Biochemist: The target is a bacterial gamma-butyrobetaine hydroxylase-like N-terminal domain-containing protein.

Target sequence: MTATTPWPTELRLAKDRRTLTVSFEGGESHVLSAEYLRVTSPSAEVQGHSPAERKTVPGKSAVQILAVEPVGNYAVRLSFDDMHSSGIYGWDYLAKLGRERDRIWGEYLAELEAKGLSREPRR

Starting antibody Fv, numbered sequentially along each chain: VH: QLQLQESGPGLVKPSETLTLTCTVSGGSISGSEYRWVWIRQPPGKGLEWIGHIYYKGFAIYNPSLKSRVTVSVDTSKNQFSLKLNSVAATDTALYYCARYNWLFGDDPSVIWGQGTLVTVSS VL: QSALTQPASVSGSPGQSITISCTGTSSGVLKKSYVSWYQQHPGKAPELMIYKDSKRPSGVSDRFSGSKSGNTASLTISGLQAEDEADYYCSSSHLFRPSVFGGGTKLTVL

Modelled complex:
Amino acid sequence: MTATTPWPTELRLAKDRRTLTVSFEGGESHVLSAEYLRVTSPSAEVQGHSPAERKTVPGKSAVQILAVEPVGNYAVRLSFDDMHSSGIYGWDYLAKLGRERDRIWGEYLAELEAKGLSREPRR
Amino acid sequence: QLQLQESGPGLVKPSETLTLTCTVSGGSISGSEYRWVWIRQPPGKGLEWIGHIYYKGFAIYNPSLKSRVTVSVDTSKNQFSLKLNSVAATDTALYYCARYNWLFGDDPSVIWGQGTLVTVSS
Amino acid sequence: QSALTQPASVSGSPGQSITISCTGTSSGVLKKSYVSWYQQHPGKAPELMIYKDSKRPSGVSDRFSGSKSGNTASLTISGLQAEDEADYYCSSSHLFRPSVFGGGTKLTVL
């Protein structure tokens, strides 16, 4: 991600709490699902200490965002209804998630399949 | 109904500190989706944005006022406040507090207080 | 001077359309941000008329429209009525940076 990531102009949480729209100066805009944000959380619980420790998080297709809280002027903390609230999403990371959505999501789906895991929550 | 009401002195002497309080009723100040804003308008002149804050956090100020201004929140009293140091005649204005929904739901709203006139005079 | 420039005054006759301009003093300022428009009658708090450049809040007449091209935003009032006589302010709203109001425009209905 380059140093040219613009400032956000809008963060909008949908009424059903399942999508966050992130718009940037210059008109770049991304609609990011709560599931996508949850499974790509930048928290250590998901990313670990190295790429090899990154976890494939299953069962989040129904997750909702409960809160969007500013962290200084550089990020937001997202809190989810599965009690995950340790992810701090910087503007560069949100832009990356939007710009590379198809690649990142495709890799996630392939990881689920390879591990015999599902997006669907269990009872 | 949510209502905002400014309170404070109507008259302040030059070089003193102006303190205004905005009391929120019919709703809670403790929402991460809201920004709590101070705006002023000198008599016969335009609007000037002073600063804003969310209830747990970080305040942003007008650069021309930043050295003299503080905005704070008291969640136990459901209030937020403006403190403006070293006032001068040019600080005479109608002061408004406002609530701004920064997350922009279906229809973003701005709710204004009634305004309170502050005169700076000897 | 404000970072957003508006004409000091405009006038029109009932039934006409008028346009109020708002231009960033620095090139590109308004290209990068959303513009809001506020109407203020004497003795009253401002009311939001347009947000996100061109959207109207619930309850605002469709006679009010907003647009933005490059570094200039415009508020257009069609079918001008006596009660439209007021002061109008553009604003550049920012989430994590200072916001600003334009200097204001007095609309007179003749």
């Amino acid at each position: 991600m380059t140093a040219t990531t613009p400032w956000p102009t809008e963060l909008r949480l949908a009424k059903d709490r399942r999508t966050l729209t992130v718009s940037f100066e210059g008109g770049e805009s991304h609609v990011l699902s709560a599931e996508y944000l949850r499974v790509t959380s930048p928290s250590a619980e998901v990313q670990g200490h190295s790429p090899a420790e990154r976890k494939t998080v299953p069962g989040k297709s129904a997750v909702q965002i409960l809160a969007v809280e500013p962290v200084g002027n550089y990020a937001v903390r997202l809190s989810f209804d599965d009690m995950h609230s340790s992810g701090i999403y910087g503007w560069d990371y949100l832009a990356k998630l939007g710009r590379e959505r198809d690649r990142i999501w495709g890799e996630y789906l392939a990881e689920l399949e390879a591990k015999g895991l599902s997006r669907e929550p269990r009872r | 109904q949510l209502q905002l009401q400014e309170s404070g002195p109507g008259l302040v002497k030059p070089s003193e500190t102006l303190t205004l309080t905005c009391t929120v009723s019919g709703g809670s100040i403790s929402g991460s989706e809201y920004r709590w804003v101070w705006i002023r308008q000198p008599p016969g002149k335009g609007l000037e944005w002073i600063g804003h804050i969310y209830y747990k956090g970080f305040a942003i100020y007008n650069p021309s006022l930043k050295s003299r201004v503080t905005v704070s929140v008291d969640t136990s009293k459901n209030q937020f406040s403006l403190k403006l140091n070293s006032v001068a005649a040019t600080d005479t204005a109608l002061y408004y507090c406002a609530r701004y929904n920064w997350l922009f739901g279906d229809d973003p709203s701005v709710i204004w207080g009634q305004g309170t006139l502050v005169t700076v005079s000897s | 001077q404000s970072a957003l420039t508006q004409p000091a005054s405009v006038s029109g006759s009932p039934g006409q359309s008028i346009t109020i301009s708002c231009t960033g003093t620095s090139s590109g300022v308004l290209k990068k941000s959303y513009v809001s428009w506020y109407q203020q009658h004497p003795g009253k708090a401002p009311e939001l008329m347009i947000y996100k450049d061109s959207k109207r809040p619930s309850g605002v007449s469709d006679r009010f429209s907003g647009s933005k091209s490059g570094n200039t935003a415009s508020l257009t009032i069609s079918g001008l009525q006596a009660e439209d006589e007021a002061d109008y302010y553009c604003s550049s709203s920012h989430l994590f940076r200072p916001s600003v109001f334009g200097g204001g425009t007095k609309l007179t209905v003749l």

Structural biologist: The structures and binding effects we discuss all come from prediction, not measurement.

Biochemist: The first trial is heavy-chain F58W, where Phe58 rests against target Gly72 and Asn73. Is predicted binding worse or better?

Structural biologist: Worse. Trp58 adds contact with target Pro70 and a hydrogen bond to the Gly72 backbone, but heavy-chain Trp102 loses Pro70. The larger ring may gain ground at its neighbour's expense.

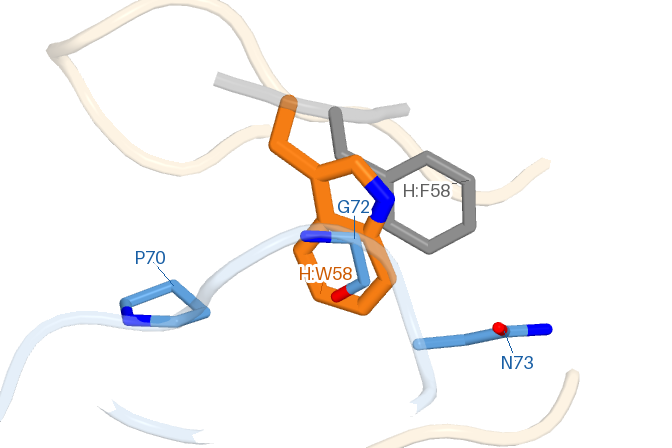
Heavy-chain F58W, with the old side chain gray, the new one orange, and target Pro70, Gly72 and Asn73 blue. In every panel, a dashed line is a polar contact in that particular model; some don't hold up in repeat predictions, and the text doesn't count them.

Biochemist: Heavy-chain F58G+L103Y replaces that same phenylalanine and Leu103, which touches target Leu11 and Val68. Is it an improvement?

Structural biologist: No, a large predicted regression, with no reliable pose. Glycine may sacrifice packing and tyrosine may crowd a hydrophobic patch, but their effects cannot be separated.

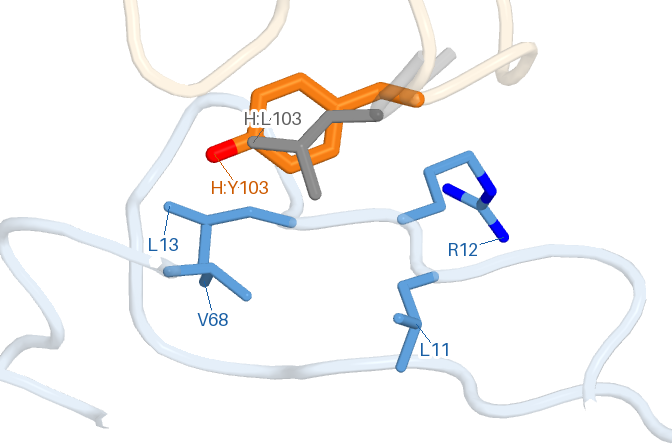
Heavy-chain L103Y beside target Leu11, Arg12, Leu13 and Val68.

Biochemist: Take heavy-chain S32L + light-chain L95Y. Ser32 touches target Glu69 and hydrogen-bonds to the Val68 backbone; Leu95 meets target Thr9 and Glu10. Better, worse or a tie?

Structural biologist: Far worse in the prediction, and the antibody's placement is uncertain. Both side chains grow, so either might lack room.

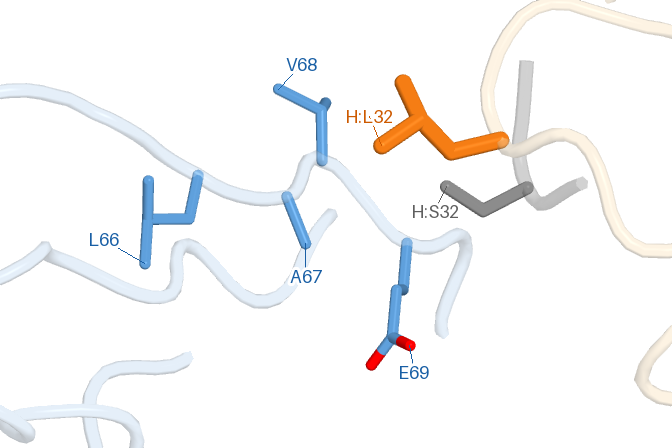
Heavy-chain S32L near target Ala67, Val68 and Glu69.

Biochemist: How does heavy-chain F58Y+W102F + light-chain K32Y alter recognition? Besides Phe58, it changes Trp102, against target Leu11 and Pro70, and Lys32, against target Glu25.

Structural biologist: Predicted recognition worsens sharply. Losing a positive charge near Glu25 could matter, but without a dependable pose, no single substitution takes the blame.

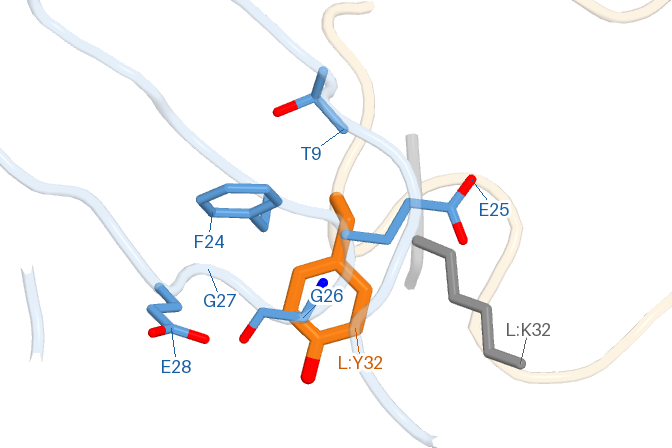
Light-chain K32Y, laid onto the earlier design's pose, near target Thr9, Glu25 and Gly26.

Biochemist: Now heavy-chain Y54E + light-chain L95I+F96N. Tyr54 touches target Pro70, while Phe96, next to Leu95, nestles among target Trp7, Pro8, Asn73 and Trp91. Which binds more tightly, this variant or the current lead?

Structural biologist: The current lead is predicted to. The variant's contacts are unresolved, though trading aromatic rings for smaller polar groups plausibly costs hydrophobic packing.

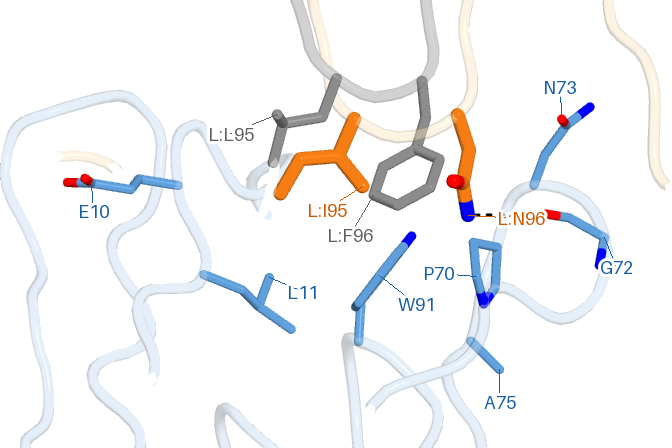
Light-chain F96N and L95I with target Glu10, Leu11, Pro70, Asn73 and Trp91.

Biochemist: Heavy-chain F58G+D106Y + light-chain K31N changes Phe58 again. Asp106 has no steady target partner, and Lys31 only grazes target Gly26. Is binding worse or better?

Structural biologist: Much worse, as modelled, with no trustworthy pose. Both variants containing F58G fare badly, but neither isolates it.

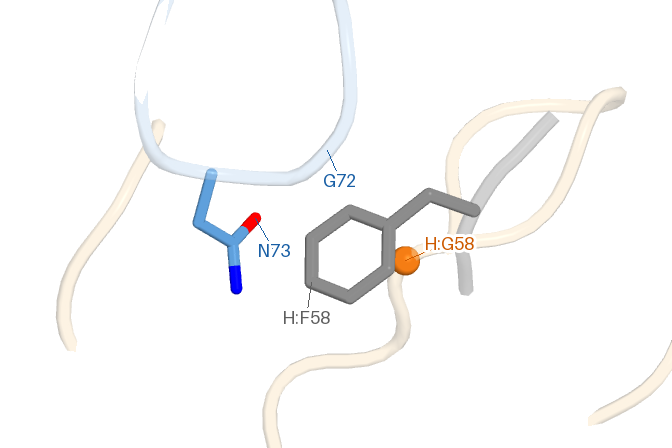
Heavy-chain F58G beside target Gly72 and Asn73.

Biochemist: Does heavy-chain L103W alone, at the contact with target Leu11 and Val68, improve binding?

Structural biologist: No, a major regression is predicted. Its contacts are uncertain, but I infer that this patch cannot accommodate a bulky ring at 103, consistent with the earlier tyrosine variant.

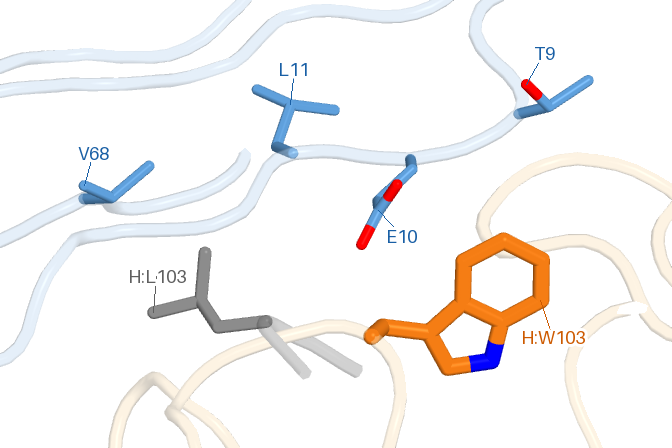
Heavy-chain L103W, laid onto the earlier design's pose, near target Leu11 and Val68.

Biochemist: Heavy-chain S32A + light-chain S33D+F96S changes the serine bonded to target Val68, a serine without steady contact, and the phenylalanine against target Trp7 and Trp91. Better, worse or a tie?

Structural biologist: Far worse by prediction, with no settled pose. Losing either the heavy-chain Ser32 hydroxyl or the light-chain Phe96 ring could contribute.

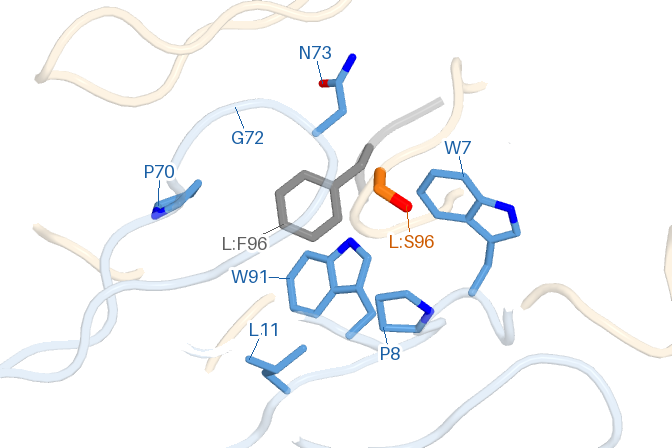
Light-chain F96S among target Trp7, Pro8, Asn73 and Trp91.

Biochemist: How does light-chain F96H, changing only that ring beside the target's tryptophans, alter recognition?

Structural biologist: Computed recognition worsens greatly, leaving no clear placement. Histidine is aromatic but smaller and more polar, which suggests this site needs phenylalanine's hydrophobic surface.

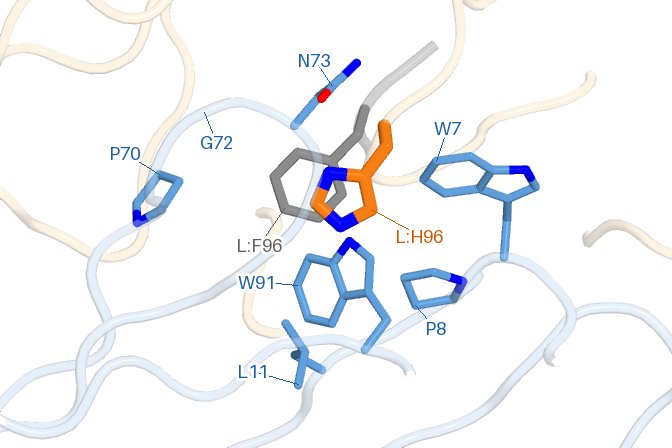
Light-chain F96H among target Trp7, Pro8, Asn73 and Trp91.

Biochemist: Heavy-chain L103I returns to the leucine on target Leu11 and Val68. Which binds more tightly, the variant or the current lead?

Structural biologist: The variant is predicted to, and it becomes the current lead. Ile103 keeps both contacts, and its backbone hydrogen-bonds to that of target Leu13. Isoleucine branches closer to the main chain, which may favor an extended shape suited to backbone pairing without adding bulk.

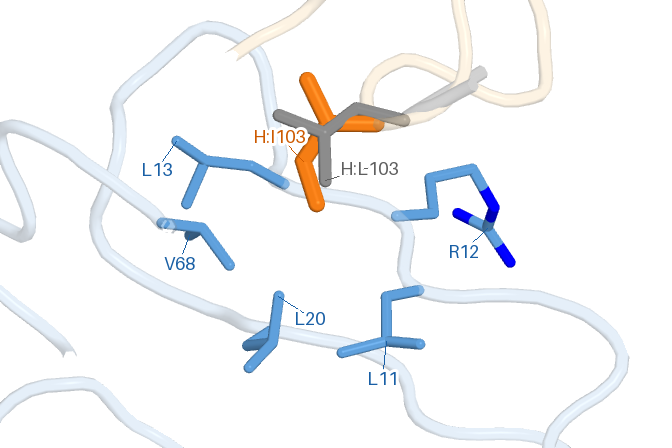
Heavy-chain L103I beside target Leu11, Leu13 and Val68.

Biochemist: Consider light-chain Y34L+K52D+R97N. Tyr34 touches target Thr9 and hydrogen-bonds to Glu10. Lys52 forms a salt bridge with target Glu10, near Arg12, and Arg97 forms one with target Glu25 while leaning on Trp7. Worse or better?

Structural biologist: Predicted binding is far worse, and the pose is unreliable. Removing partners for both target glutamates probably outweighs any relief of repulsion from Arg12.

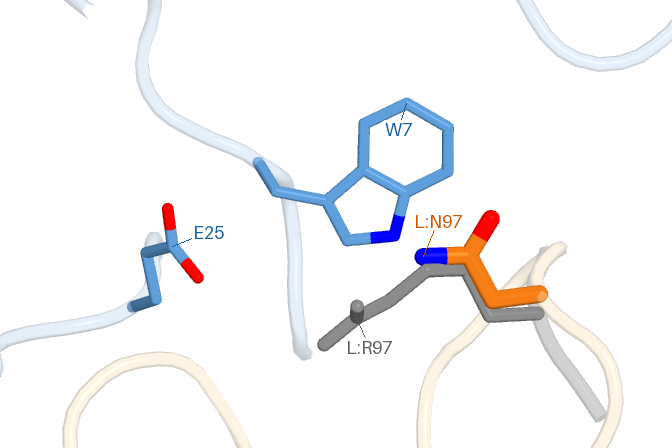
Light-chain R97N beside target Trp7 and Glu25.

Biochemist: In heavy-chain F104V+G105S, the old phenylalanine lies against target Leu13, and the glycine brushes target Glu10 and Arg12. Is this an improvement?

Structural biologist: Yes, a predicted improvement, and both substitutions join L103I. Val104 contacts target Arg12 and pairs its backbone with those of Leu11 and Leu13, while heavy-chain Ile103 gives up its Leu13 bond. Ser105 only skims the target.

Heavy-chain Asp106 gains a backbone hydrogen bond to target Arg12 and a salt bridge with Lys15, and heavy-chain Tyr54 hydrogen-bonds to target Glu69. The pair may help the loop lie along the target's strand, though neither earns sole credit.

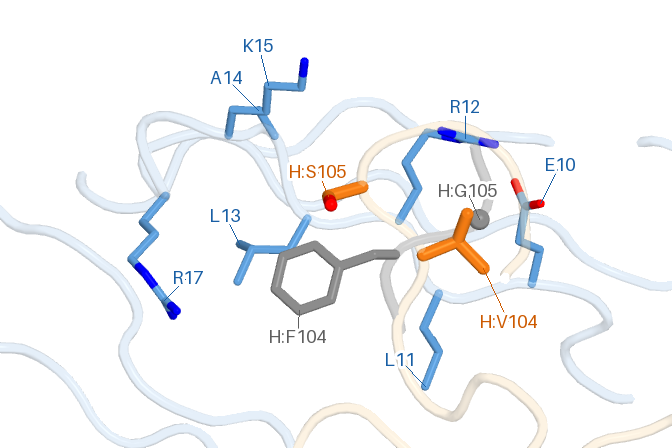
Heavy-chain F104V+G105S along target Leu11, Arg12, Leu13 and Lys15.

Biochemist: Heavy-chain D106W replaces the aspartate now engaging target Arg12 and Lys15. Better, worse or a tie?

Structural biologist: Far worse, as computed. Trp106 keeps the backbone bond and still touches Lys15, but the salt bridge disappears, along with some packing elsewhere on target Leu11, Leu13 and Pro70. Added surface apparently cannot replace the charge.

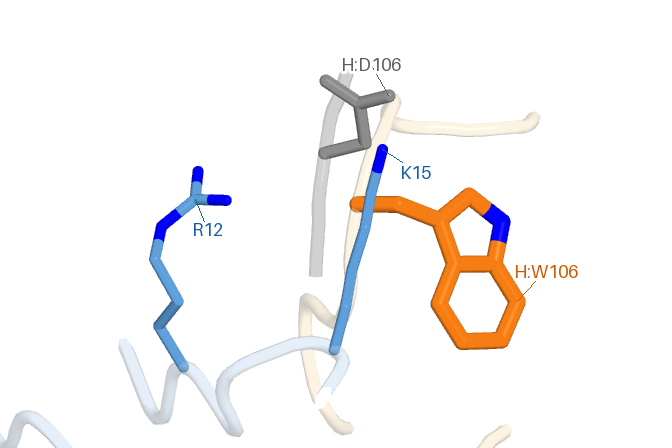
Heavy-chain D106W beside target Arg12 and Lys15.

Biochemist: How does heavy-chain W102L alter recognition? Trp102 now rests on target Pro70 and hydrogen-bonds to the Val68 backbone.

Structural biologist: Modelled recognition worsens severely, with no convincing pose. Leucine cannot make that bond, and it may be too small or the wrong shape to cover this patch.

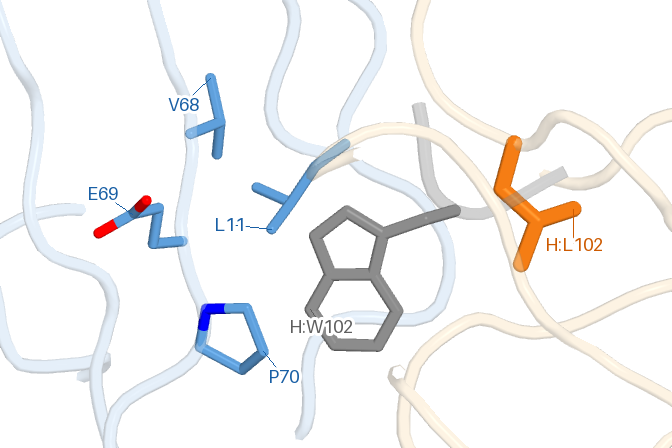
Heavy-chain W102L near target Leu11, Val68 and Pro70.

Biochemist: Heavy-chain F58I+W102F+S105D changes that tryptophan, the lightly engaged Ser105, and Phe58, currently against target Pro70, Gly72 and Asn73. Which binds more tightly, the variant or the current lead?

Structural biologist: The variant, by prediction, so all three carry forward. Phe102 sits against target Leu11, Val68, Pro70 and Val76, suggesting that a ring matters more than tryptophan's hydrogen bond. Ile58 keeps only target Gly72, and Asp105 touches target Lys15, where its negative charge may help.

Heavy-chain Ser32 regains target Val68 and Glu69, while heavy-chain Tyr54 loses Glu69 and heavy-chain Ile103 loses target Leu13. No substitution is isolated, and W102F also appears in an earlier losing combination.

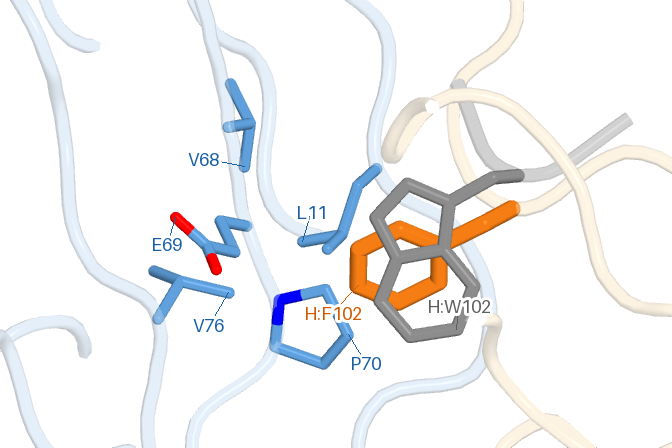
Heavy-chain W102F among target Leu11, Val68, Pro70 and Val76.

Biochemist: Is binding worse or better with heavy-chain D106Y? Asp106 still holds target Arg12 and Lys15.

Structural biologist: It is expected to be much worse. The new contacts are uncertain, but tyrosine, like tryptophan, adds bulk and removes the charge facing Lys15, a plausible shared cause.

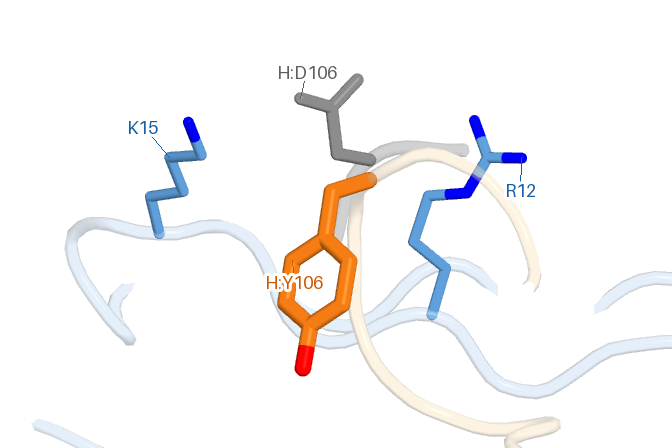
Heavy-chain D106Y beside target Arg12 and Lys15.

Biochemist: Does light-chain L95P, replacing the leucine against target Thr9, improve binding?

Structural biologist: No, it is a steep predicted regression without a reliable pose. Proline restricts the backbone and may distort the loop carrying light-chain Phe96 and Arg97.

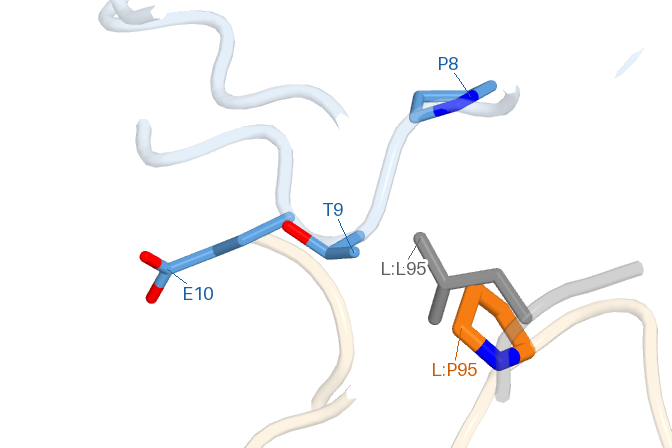
Light-chain L95P near target Pro8, Thr9 and Glu10.

Biochemist: Which design is best overall?

Structural biologist: The one carrying heavy-chain F58I+W102F+L103I+F104V+G105D, with the light chain unchanged. It is predicted to bind far better than the start, with a confidently modelled interface.

Final sequence: VH: QLQLQESGPGLVKPSETLTLTCTVSGGSISGSEYRWVWIRQPPGKGLEWIGHIYYKGIAIYNPSLKSRVTVSVDTSKNQFSLKLNSVAATDTALYYCARYNFIVDDDPSVIWGQGTLVTVSS VL: QSALTQPASVSGSPGQSITISCTGTSSGVLKKSYVSWYQQHPGKAPELMIYKDSKRPSGVSDRFSGSKSGNTASLTISGLQAEDEADYYCSSSHLFRPSVFGGGTKLTVL

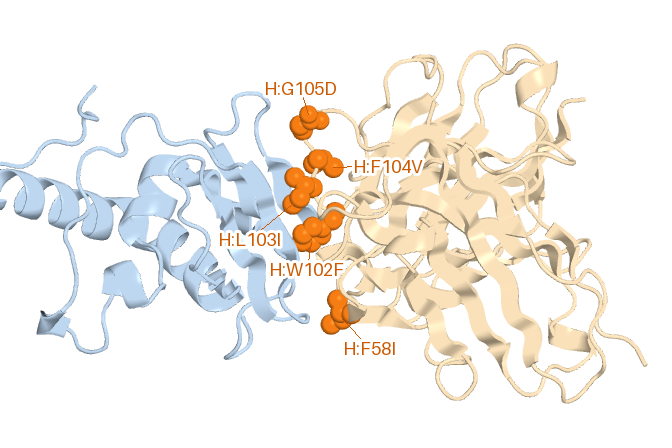
The final complex, with the target pale blue, the binder pale orange and side chains that differ from the start as orange spheres.

Biochemist: What does this target want from a binder?

Structural biologist: The predictions favor a heavy-chain loop that pairs its backbone with the target strand from Leu11 to Leu13. That loop does best with an aromatic ring at 102, compact branched residues at 103 and 104, and aspartates at 105 and 106 facing target Lys15, although Phe102, Val104 and Asp105 are supported only in combinations. Around it, heavy-chain Ser32 bonds to target Val68, Tyr54 and Ile58 cover target Pro70 and Gly72, and heavy-chain Lys56 pairs with target Glu69.

On the light chain, they favor hydrophobic Phe96 against target Trp7 and Trp91, Tyr34 and Leu95 against target Thr9, and positive Lys52 and Arg97 opposite target Glu10 and Glu25.

They disfavor tryptophan at heavy-chain 58 or 103, leucine at 102 and aromatics at 106, along with proline at light-chain 95 and polar replacements at 96.